# Nanobody design against a CENP-V/GFA domain-containing protein

The target is a CENP-V/GFA domain-containing protein from Pseudomonadota. Its site combines strands rich in hydrophobic side chains with a helical stretch and polar loops.

Target sequence: MAKNQGLDTAKTQVTKSITGGCHCGAIKFHATVDINSTILVCNCSVCSMTGFHHLIVPHDQFKLLTEVQSLTSYRFNSKQANHLFCSRCGVKSFYQPRSHPDCWSINAHCIKGYVATEWKHELFDGKNWTQAHNNLQSS

Starting nanobody (VHH): QLQLVESGGGLVQAGGSMRLSCAASGSISNYYMGWHRQAPGKQRELVAAIFAGLTSYDDSVKGRFTISRDNTKNTVYLQMNSLKVEDTAVYYCARGAELTLKPAYWGQGTQVTVSS

Predicted structure:
Amino acid sequence: MAKNQGLDTAKTQVTKSITGGCHCGAIKFHATVDINSTILVCNCSVCSMTGFHHLIVPHDQFKLLTEVQSLTSYRFNSKQANHLFCSRCGVKSFYQPRSHPDCWSINAHCIKGYVATEWKHELFDGKNWTQAHNNLQSS
Amino acid sequence: QLQLVESGGGLVQAGGSMRLSCAASGSISNYYMGWHRQAPGKQRELVAAIFAGLTSYDDSVKGRFTISRDNTKNTVYLQMNSLKVEDTAVYYCARGAELTLKPAYWGQGTQVTVSS
Repeated sequence: MAKNQGLDTAKTQVTKSITGGCHCGAIKFHATVDINSTILVCNCSVCSMTGFHHLIVPHDQFKLLTEVQSLTSYRFNSKQANHLFCSRCGVKSFYQPRSHPDCWSINAHCIKGYVATEWKHELFDGKNWTQAHNNLQSS
Repeated sequence: QLQLVESGGGLVQAGGSMRLSCAASGSISNYYMGWHRQAPGKQRELVAAIFAGLTSYDDSVKGRFTISRDNTKNTVYLQMNSLKVEDTAVYYCARGAELTLKPAYWGQGTQVTVSS
């Protein structure tokens, strides 16, 4: 643990603010994210059915701006993930994923002003066993 | 059957602080919990709500009140700072049903009186 390596760590991370939410406006949020954050695209059936492109954000970098009771909660199977939908329009703009219980997963398509080519994307392919295995070991 | 018991209310001077507690007879993990208040002659209004680390607050209390929970003690708290006379009310704890983020079960309430 070198003292020299710690001198500039507070200045090396660049972040940006995003806002987003559902279609009808009943759900709105703000998040602060690393400008190099990667959008994860999963080929699992739930992600495919919902068109959900994942931006993972720690809880302390996310703030719900609207009322909690405007959400509907759904859990199934092991109940490890907490799927959250707007109770009015049904859009799933963010949820608590199983893989990162201390984070929120934001649907990139629900980010205000989202332009996909401005973000780095990575495919998570459960059909590619080697890649999926490497991803599990890196976490 | 679920029971919710509020405590911690009383008389406090304006500008002061107070913490309310709500003890549940069953688990509050994975449930919506909320604090509502009702002033004399007025309708009950939502003050603060918490679910899965998400919180929301009525505009009149933002920055002054903080809702929190301790799942191991099945207890929800409302920390009230910078109290104003208009905060005087009976404060009620509420829990949602399994799949709803709206009140389904209510406590009997605790009186908070803020004097000038």

Numbering is sequential along each chain and follows no antibody scheme. The target's strand residues at the site include Phe62, Leu64, Leu71, Ser73, Leu84, Phe94 and Trp104. Its Val68 and Gln69 are helical, while His59, Asp60, Glu67 and Arg75 lie in loops.

All structures and effects on binding are computed judgments of a modelled interface, not measurements. Each variant edits the binder and is compared with the reference, the best design so far.

## 1. p.Ala52Gly/p.Thr55Tyr/p.Ser56Asn

With these three CDR2 edits, the nanobody is predicted to bind far worse than the starting design. In the reference, binder Ala52 and Thr55 only graze the target, whereas Ser56 rests against target Glu67 and hydrogen bonds to the Val68 backbone. The variant cannot be placed reliably, so its contacts are unknown. Losing the serine's hydrogen bond is one plausible cause.

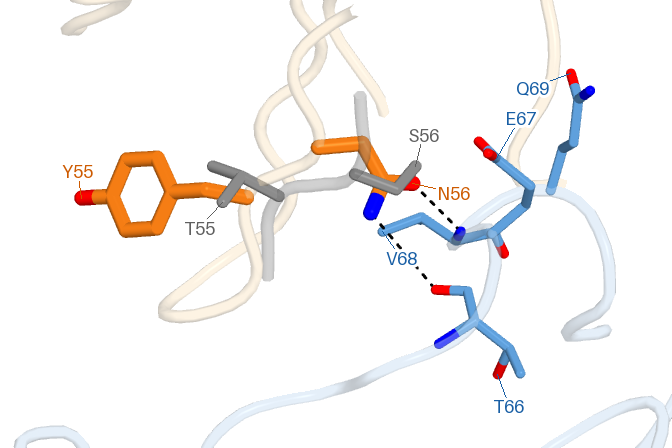
Edits p.Thr55Tyr/p.Ser56Asn near target Glu67, Val68 and Gln69, with old side chains in gray, new ones in orange and target residues in blue. Dashes in these pictures mark polar contacts in a single prediction; the discussion ignores those that don't recur across predictions.

## 2. p.Phe51Val/p.Leu101Thr

Shrinking one side chain in CDR2 and another in CDR3 makes predicted binding much worse. Binder Phe51 lies against target Ser73, Asn82 and Leu84, and binder Leu101 covers target Val68, Gln69 and Leu71. No dependable complex emerges for the variant. Valine and threonine probably bury less hydrophobic surface, although their effects cannot be separated.

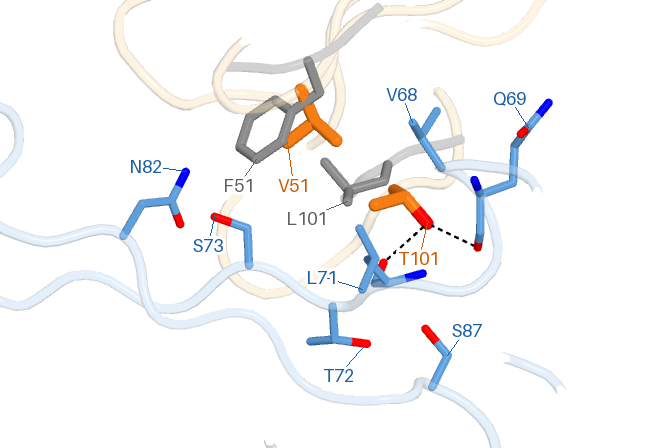
Edits p.Phe51Val/p.Leu101Thr with target Val68, Gln69, Leu71, Ser73 and Asn82.

## 3. p.Leu54Thr/p.Ser56Tyr

This CDR2 variant is predicted to bind far worse, and its position on the target is uncertain. Binder Leu54 normally sits among target Phe62, Leu64, Phe94 and Trp104. A shorter, more polar threonine would likely underfill that hydrophobic pocket, while tyrosine may be too long to reproduce Ser56's hydrogen bond to the target backbone.

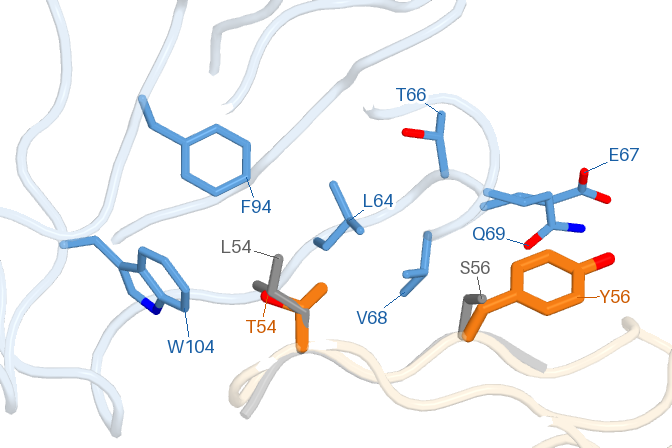
Edits p.Leu54Thr/p.Ser56Tyr overlaid on the reference pose, with target Leu64, Glu67, Val68, Phe94 and Trp104.

## 4. p.Leu54His/p.Ser56Pro/p.Leu99Phe

Predicted binding is again far worse, this time with two edits in CDR2 and one in CDR3. There is no trustworthy pose to inspect. Histidine would put polar atoms in the pocket that binder Leu54 fills, and proline removes the Ser56 hydroxyl while constraining the backbone. Binder Leu99 only brushes target Ser73, so the CDR2 edits seem the likelier culprits.

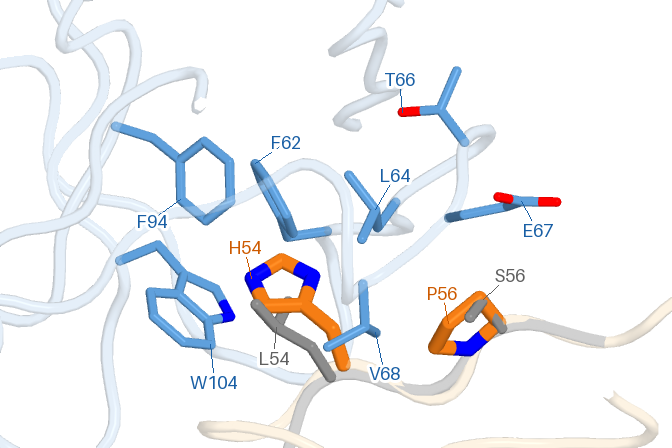
Edits p.Leu54His/p.Ser56Pro overlaid on the reference pose, with target Phe62, Leu64, Glu67, Val68 and Trp104.

## 5. p.Gly53Asn

The variant with this single CDR2 edit is predicted to bind better and becomes the reference. Binder Gly53 has no lasting contact, but Asn53 leans on target His59 and hydrogen bonds to both the His59 backbone and target Trp104. An amide can donate and accept hydrogen bonds, which probably suits this pair of partners.

Other contacts adjust too. Binder Phe51 trades target Ser73 for Trp104, and binder Tyr32 takes over from Leu101 against target Val68.

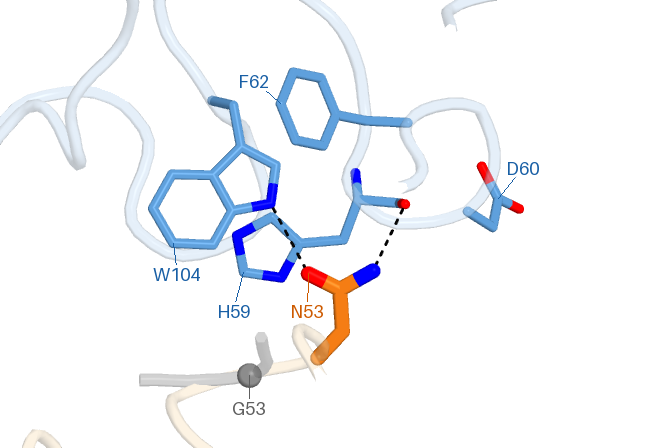
Edit p.Gly53Asn with target His59, Asp60, Phe62 and Trp104.

## 6. p.Asn53Trp/p.Leu54Lys/p.Thr55Asp

Replacing three consecutive CDR2 residues gives far worse predicted binding and leaves the binding mode unresolved. Tryptophan removes the amide that links target His59 and Trp104, and lysine would bring a charge into the hydrophobic pocket. Either could explain the loss, and the added acid at the lightly engaged binder position 55 may contribute.

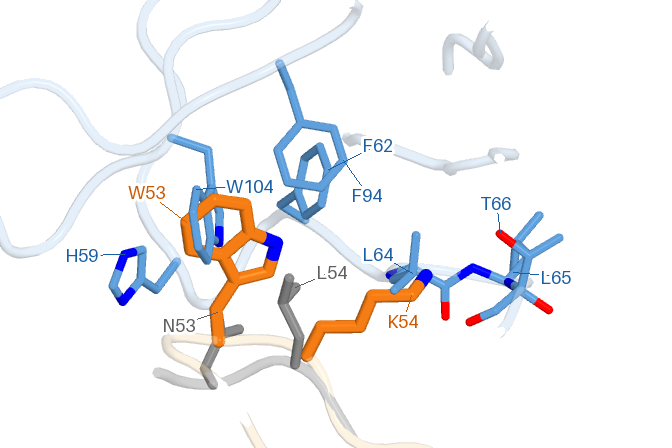
Edits p.Asn53Trp/p.Leu54Lys overlaid on the reference pose, with target His59, Phe62, Leu64, Phe94 and Trp104.

## 7. p.Ala49Ser/p.Ala52Phe/p.Glu98Tyr

This combination is predicted to bind worse. In CDR2, Ser49 adds a hydrogen bond to target Gln69, and Phe52 extends the alanine's contact with target Trp104 to His59 and Gln96. In CDR3, Tyr98 rests on target Arg75 but gives up Glu98's salt bridge to target Lys79. The backbone of binder Asn30 also loses its hydrogen bond to Arg75. These polar losses may outweigh the gains, or the new rings may fit awkwardly.

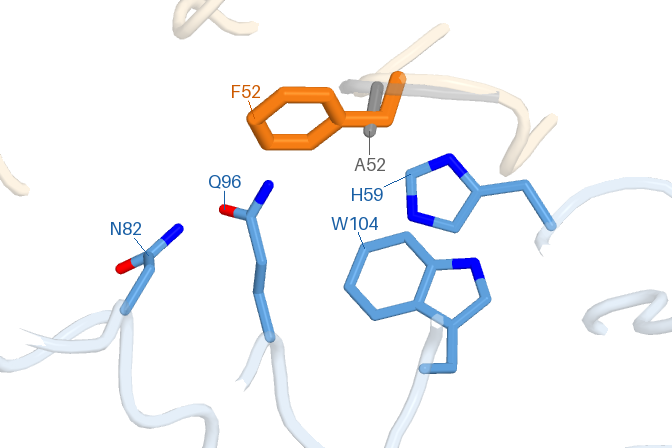
Edit p.Ala52Phe with target His59, Asn82, Gln96 and Trp104.

## 8. p.Phe51Arg

This CDR2 edit alone makes predicted binding far worse. The reference's Phe51 ring contacts target Asn82, Leu84 and Trp104, while the arginine variant settles into no convincing pose. A flexible, charged side chain is presumably costly to bury against this largely nonpolar patch. Together with variant 2, this suggests a need for hydrophobic bulk here.

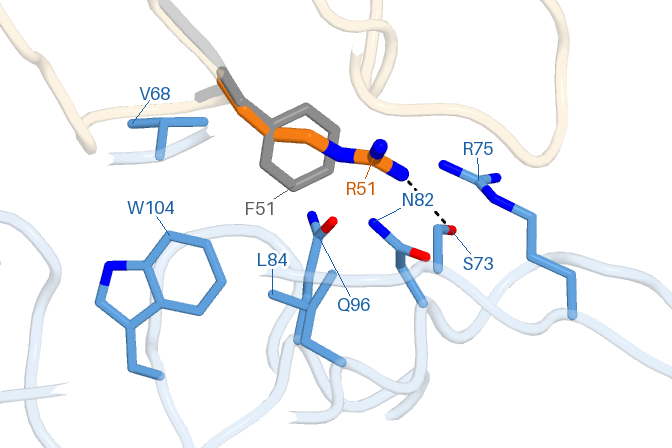
Edit p.Phe51Arg with target Ser73, Asn82, Leu84 and Trp104.

## 9. p.Ala52Ile/p.Leu99Phe

With larger hydrophobic residues in CDR2 and CDR3, the design is predicted to bind better, and both edits carry forward. Binder Ile52 keeps the contact with target Trp104. Where Leu99 only skims target Ser73 and Arg75, Phe99 lies against Arg75 and hydrogen bonds through its backbone to Ser73. Binder Leu101 also regains target Val68.

Closer CDR3 packing may explain the gain, though neither edit is isolated. The salt bridge and Asn30 hydrogen bond lost in variant 7 disappear here too, so neither appears essential.

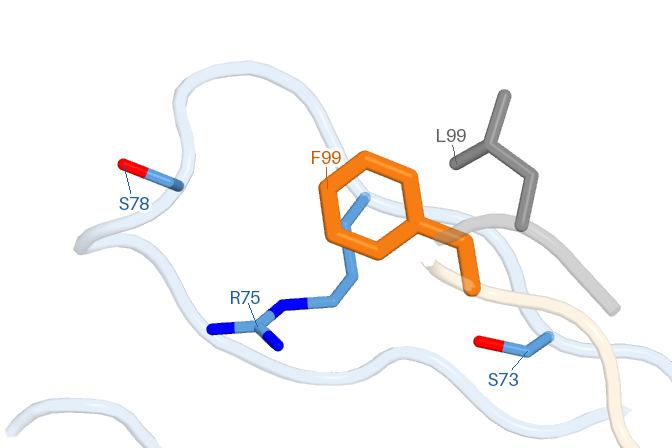
Edit p.Leu99Phe with target Ser73, Arg75 and Ser78.

## 10. p.Thr100Asn/p.Leu101Phe

These neighbouring CDR3 edits yield better predicted binding and join the reference. Binder position 100 makes no persistent contact as either residue. Phe101 retains the leucine's contacts with target Val68 and Leu71 and adds Gln69 and Ser73, so its broader surface is the likelier contributor. Binder Phe99 now pairs backbone to backbone with target Ser73, and binder Glu98 recovers its salt bridge to target Lys79.

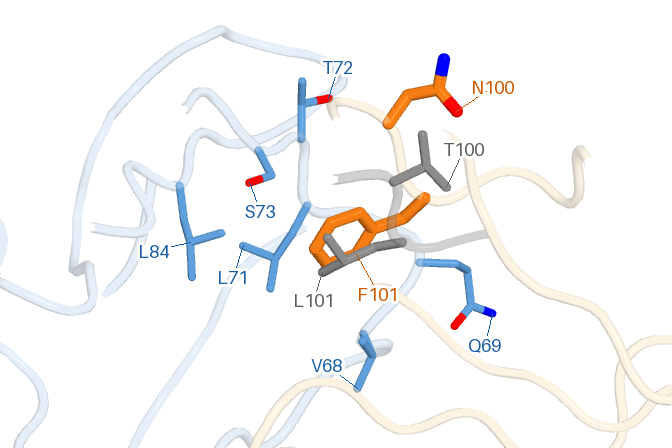
Edits p.Thr100Asn/p.Leu101Phe with target Val68, Gln69, Leu71 and Ser73.

## 11. p.Ile52Val/p.Asn53Gly

Trimmed at two CDR2 positions, the nanobody is predicted to bind worse. Val52 holds on to target Trp104 but no longer reaches Gln96. Gly53 forfeits both of the asparagine's hydrogen bonds, and the backbone pairing of binder Phe99 with target Ser73 also goes. The result agrees with the benefit of Asn53 in variant 5, although valine may share the blame.

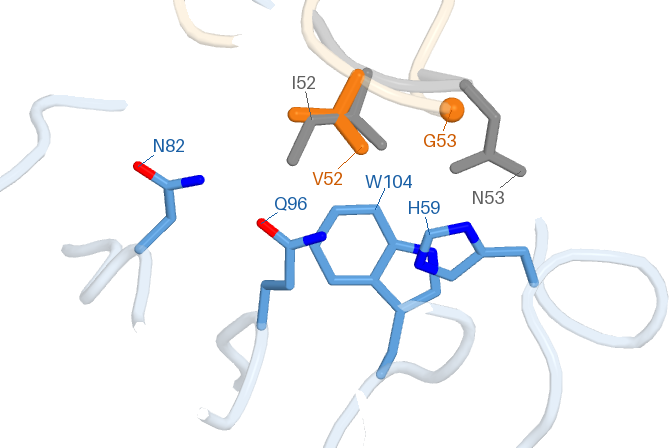
Edits p.Ile52Val/p.Asn53Gly with target His59, Asn82, Gln96 and Trp104.

## 12. p.Tyr31Arg/p.Tyr32Arg

Two arginines in CDR1 make predicted binding worse. Binder Tyr31 has a faint contact with target Arg75, which Arg31 does not maintain. Binder Tyr32 sits against target Val68 and Gln69, whereas Arg32 scarcely reaches Val68. Lost packing may matter, as may repulsion between the added positive charge and target Arg75.

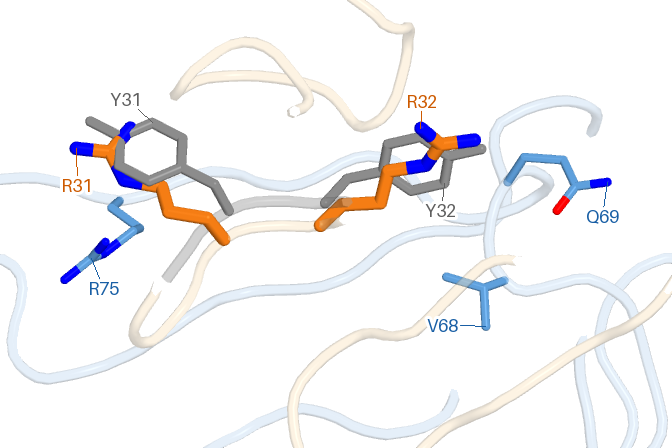
Edits p.Tyr31Arg/p.Tyr32Arg with target Val68, Gln69 and Arg75.

## 13. p.Tyr32Val/p.Ala97Ser/p.Pro103His

This variant, edited once in CDR1 and twice in CDR3, is predicted to bind better and becomes the reference. Val32 only grazes target Val68, so losing the tyrosine's packing is unlikely to explain variant 12 by itself. Binder positions 97 and 103 have no stable target contact before or after.

The gains lie elsewhere: binder Ala49 and Phe99 meet target Val68, and binder Ile52 reaches target His59, while contacts with target Asn82 and the Lys79 salt bridge lapse. The loops may be settling differently, but the edited residues' own contacts do not explain the improvement.

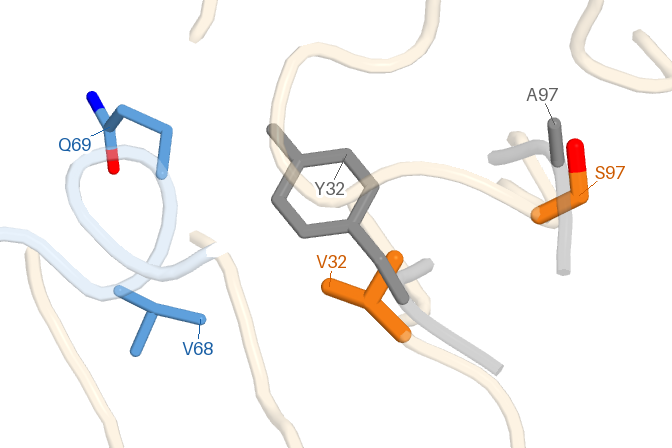
Edits p.Tyr32Val/p.Ala97Ser with target Val68 and Gln69.

## 14. p.Asn53Asp

Exchanging this CDR2 amide for an acid makes predicted binding far worse. Asp53 still touches target His59 and hydrogen bonds to it and to Trp104, but the bond to the His59 backbone is gone. The three packing contacts gained in variant 13 vanish, while binder Phe101 gains contacts with target Val68, Gln69 and Leu71. A carboxylate cannot donate a hydrogen bond to a backbone carbonyl and may be repelled by nearby target Asp60, which could explain so large a penalty from a residue of similar shape.

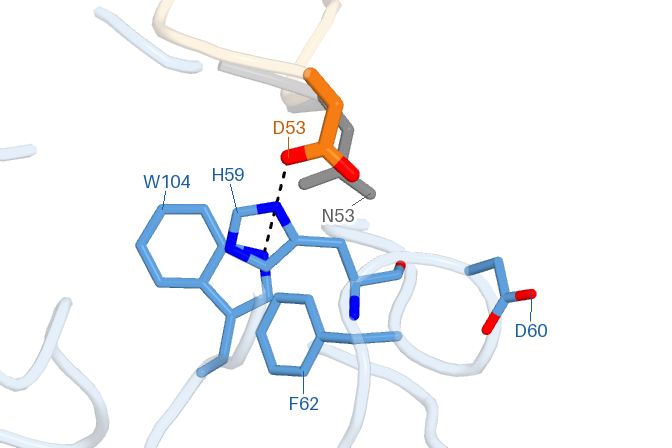
Edit p.Asn53Asp with target His59, Asp60, Phe62 and Trp104.

## 15. p.Leu54Val

With valine at this CDR2 position, the binder is predicted to bind worse. Val54 keeps the leucine's contacts with target Phe62, Leu64 and Trp104 but falls short of Phe94. Hydrophobic character alone seems insufficient, since the side chain apparently needs enough length to fill the pocket.

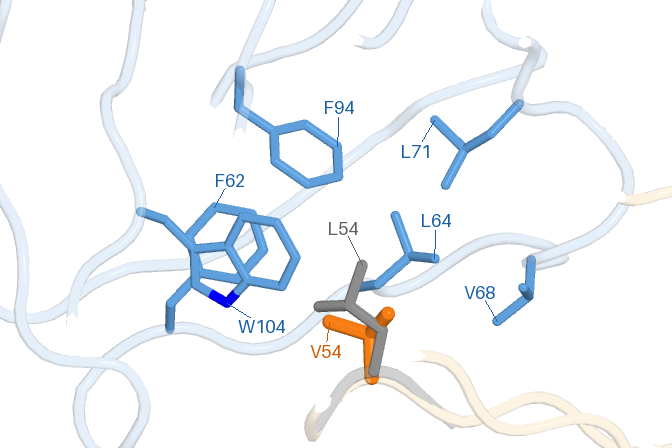
Edit p.Leu54Val with target Phe62, Leu64, Phe94 and Trp104.

## What the predictions favor

The best design is variant 13, which also carries the edits of variants 5, 9 and 10. It is predicted to bind far better than the start, with a confidently modelled interface.

Final sequence: QLQLVESGGGLVQAGGSMRLSCAASGSISNYVMGWHRQAPGKQRELVAAIFINLTSYDDSVKGRFTISRDNTKNTVYLQMNSLKVEDTAVYYCARGSEFNFKHAYWGQGTQVTVSS

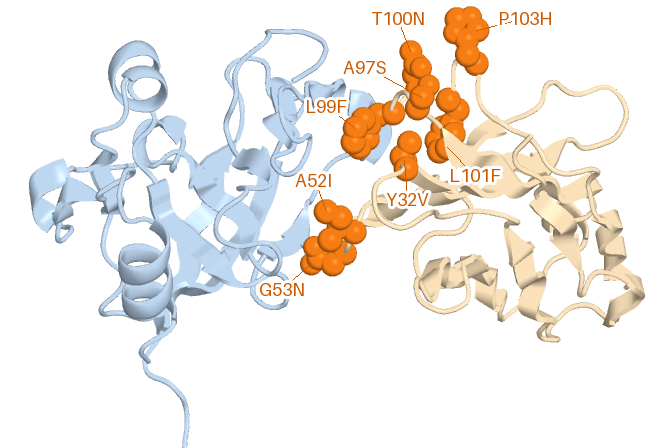
The final complex, with the target in pale blue, the binder in pale orange and side chains that differ from the start as orange spheres.

The predictions favor an interface centred on the binder's CDR2. Single edits support a large hydrophobic residue such as Phe51 against target Trp104, a neutral amide at 53 linking the target's His59 backbone and Trp104, and leucine at 54 filling the target's Phe62, Leu64, Phe94 and Trp104 pocket.

Other preferences rest on combined edits. These favor isoleucine at binder position 52, against target His59, Gln96 and Trp104, and a small hydroxyl at 56, bonding to the target's Val68 backbone and Gln69. They also favor aromatic residues at CDR3 positions 99 and 101. In the final model Phe99 covers target Val68, Gln69, Leu71 and Leu84, while Phe101 is no longer among the main contacts.

The predictions argue against charge at binder positions 51 and 53, shorter or polar residues at 54, and paired arginines in CDR1. Replacing Ser56 also looks risky, though it is never tested alone.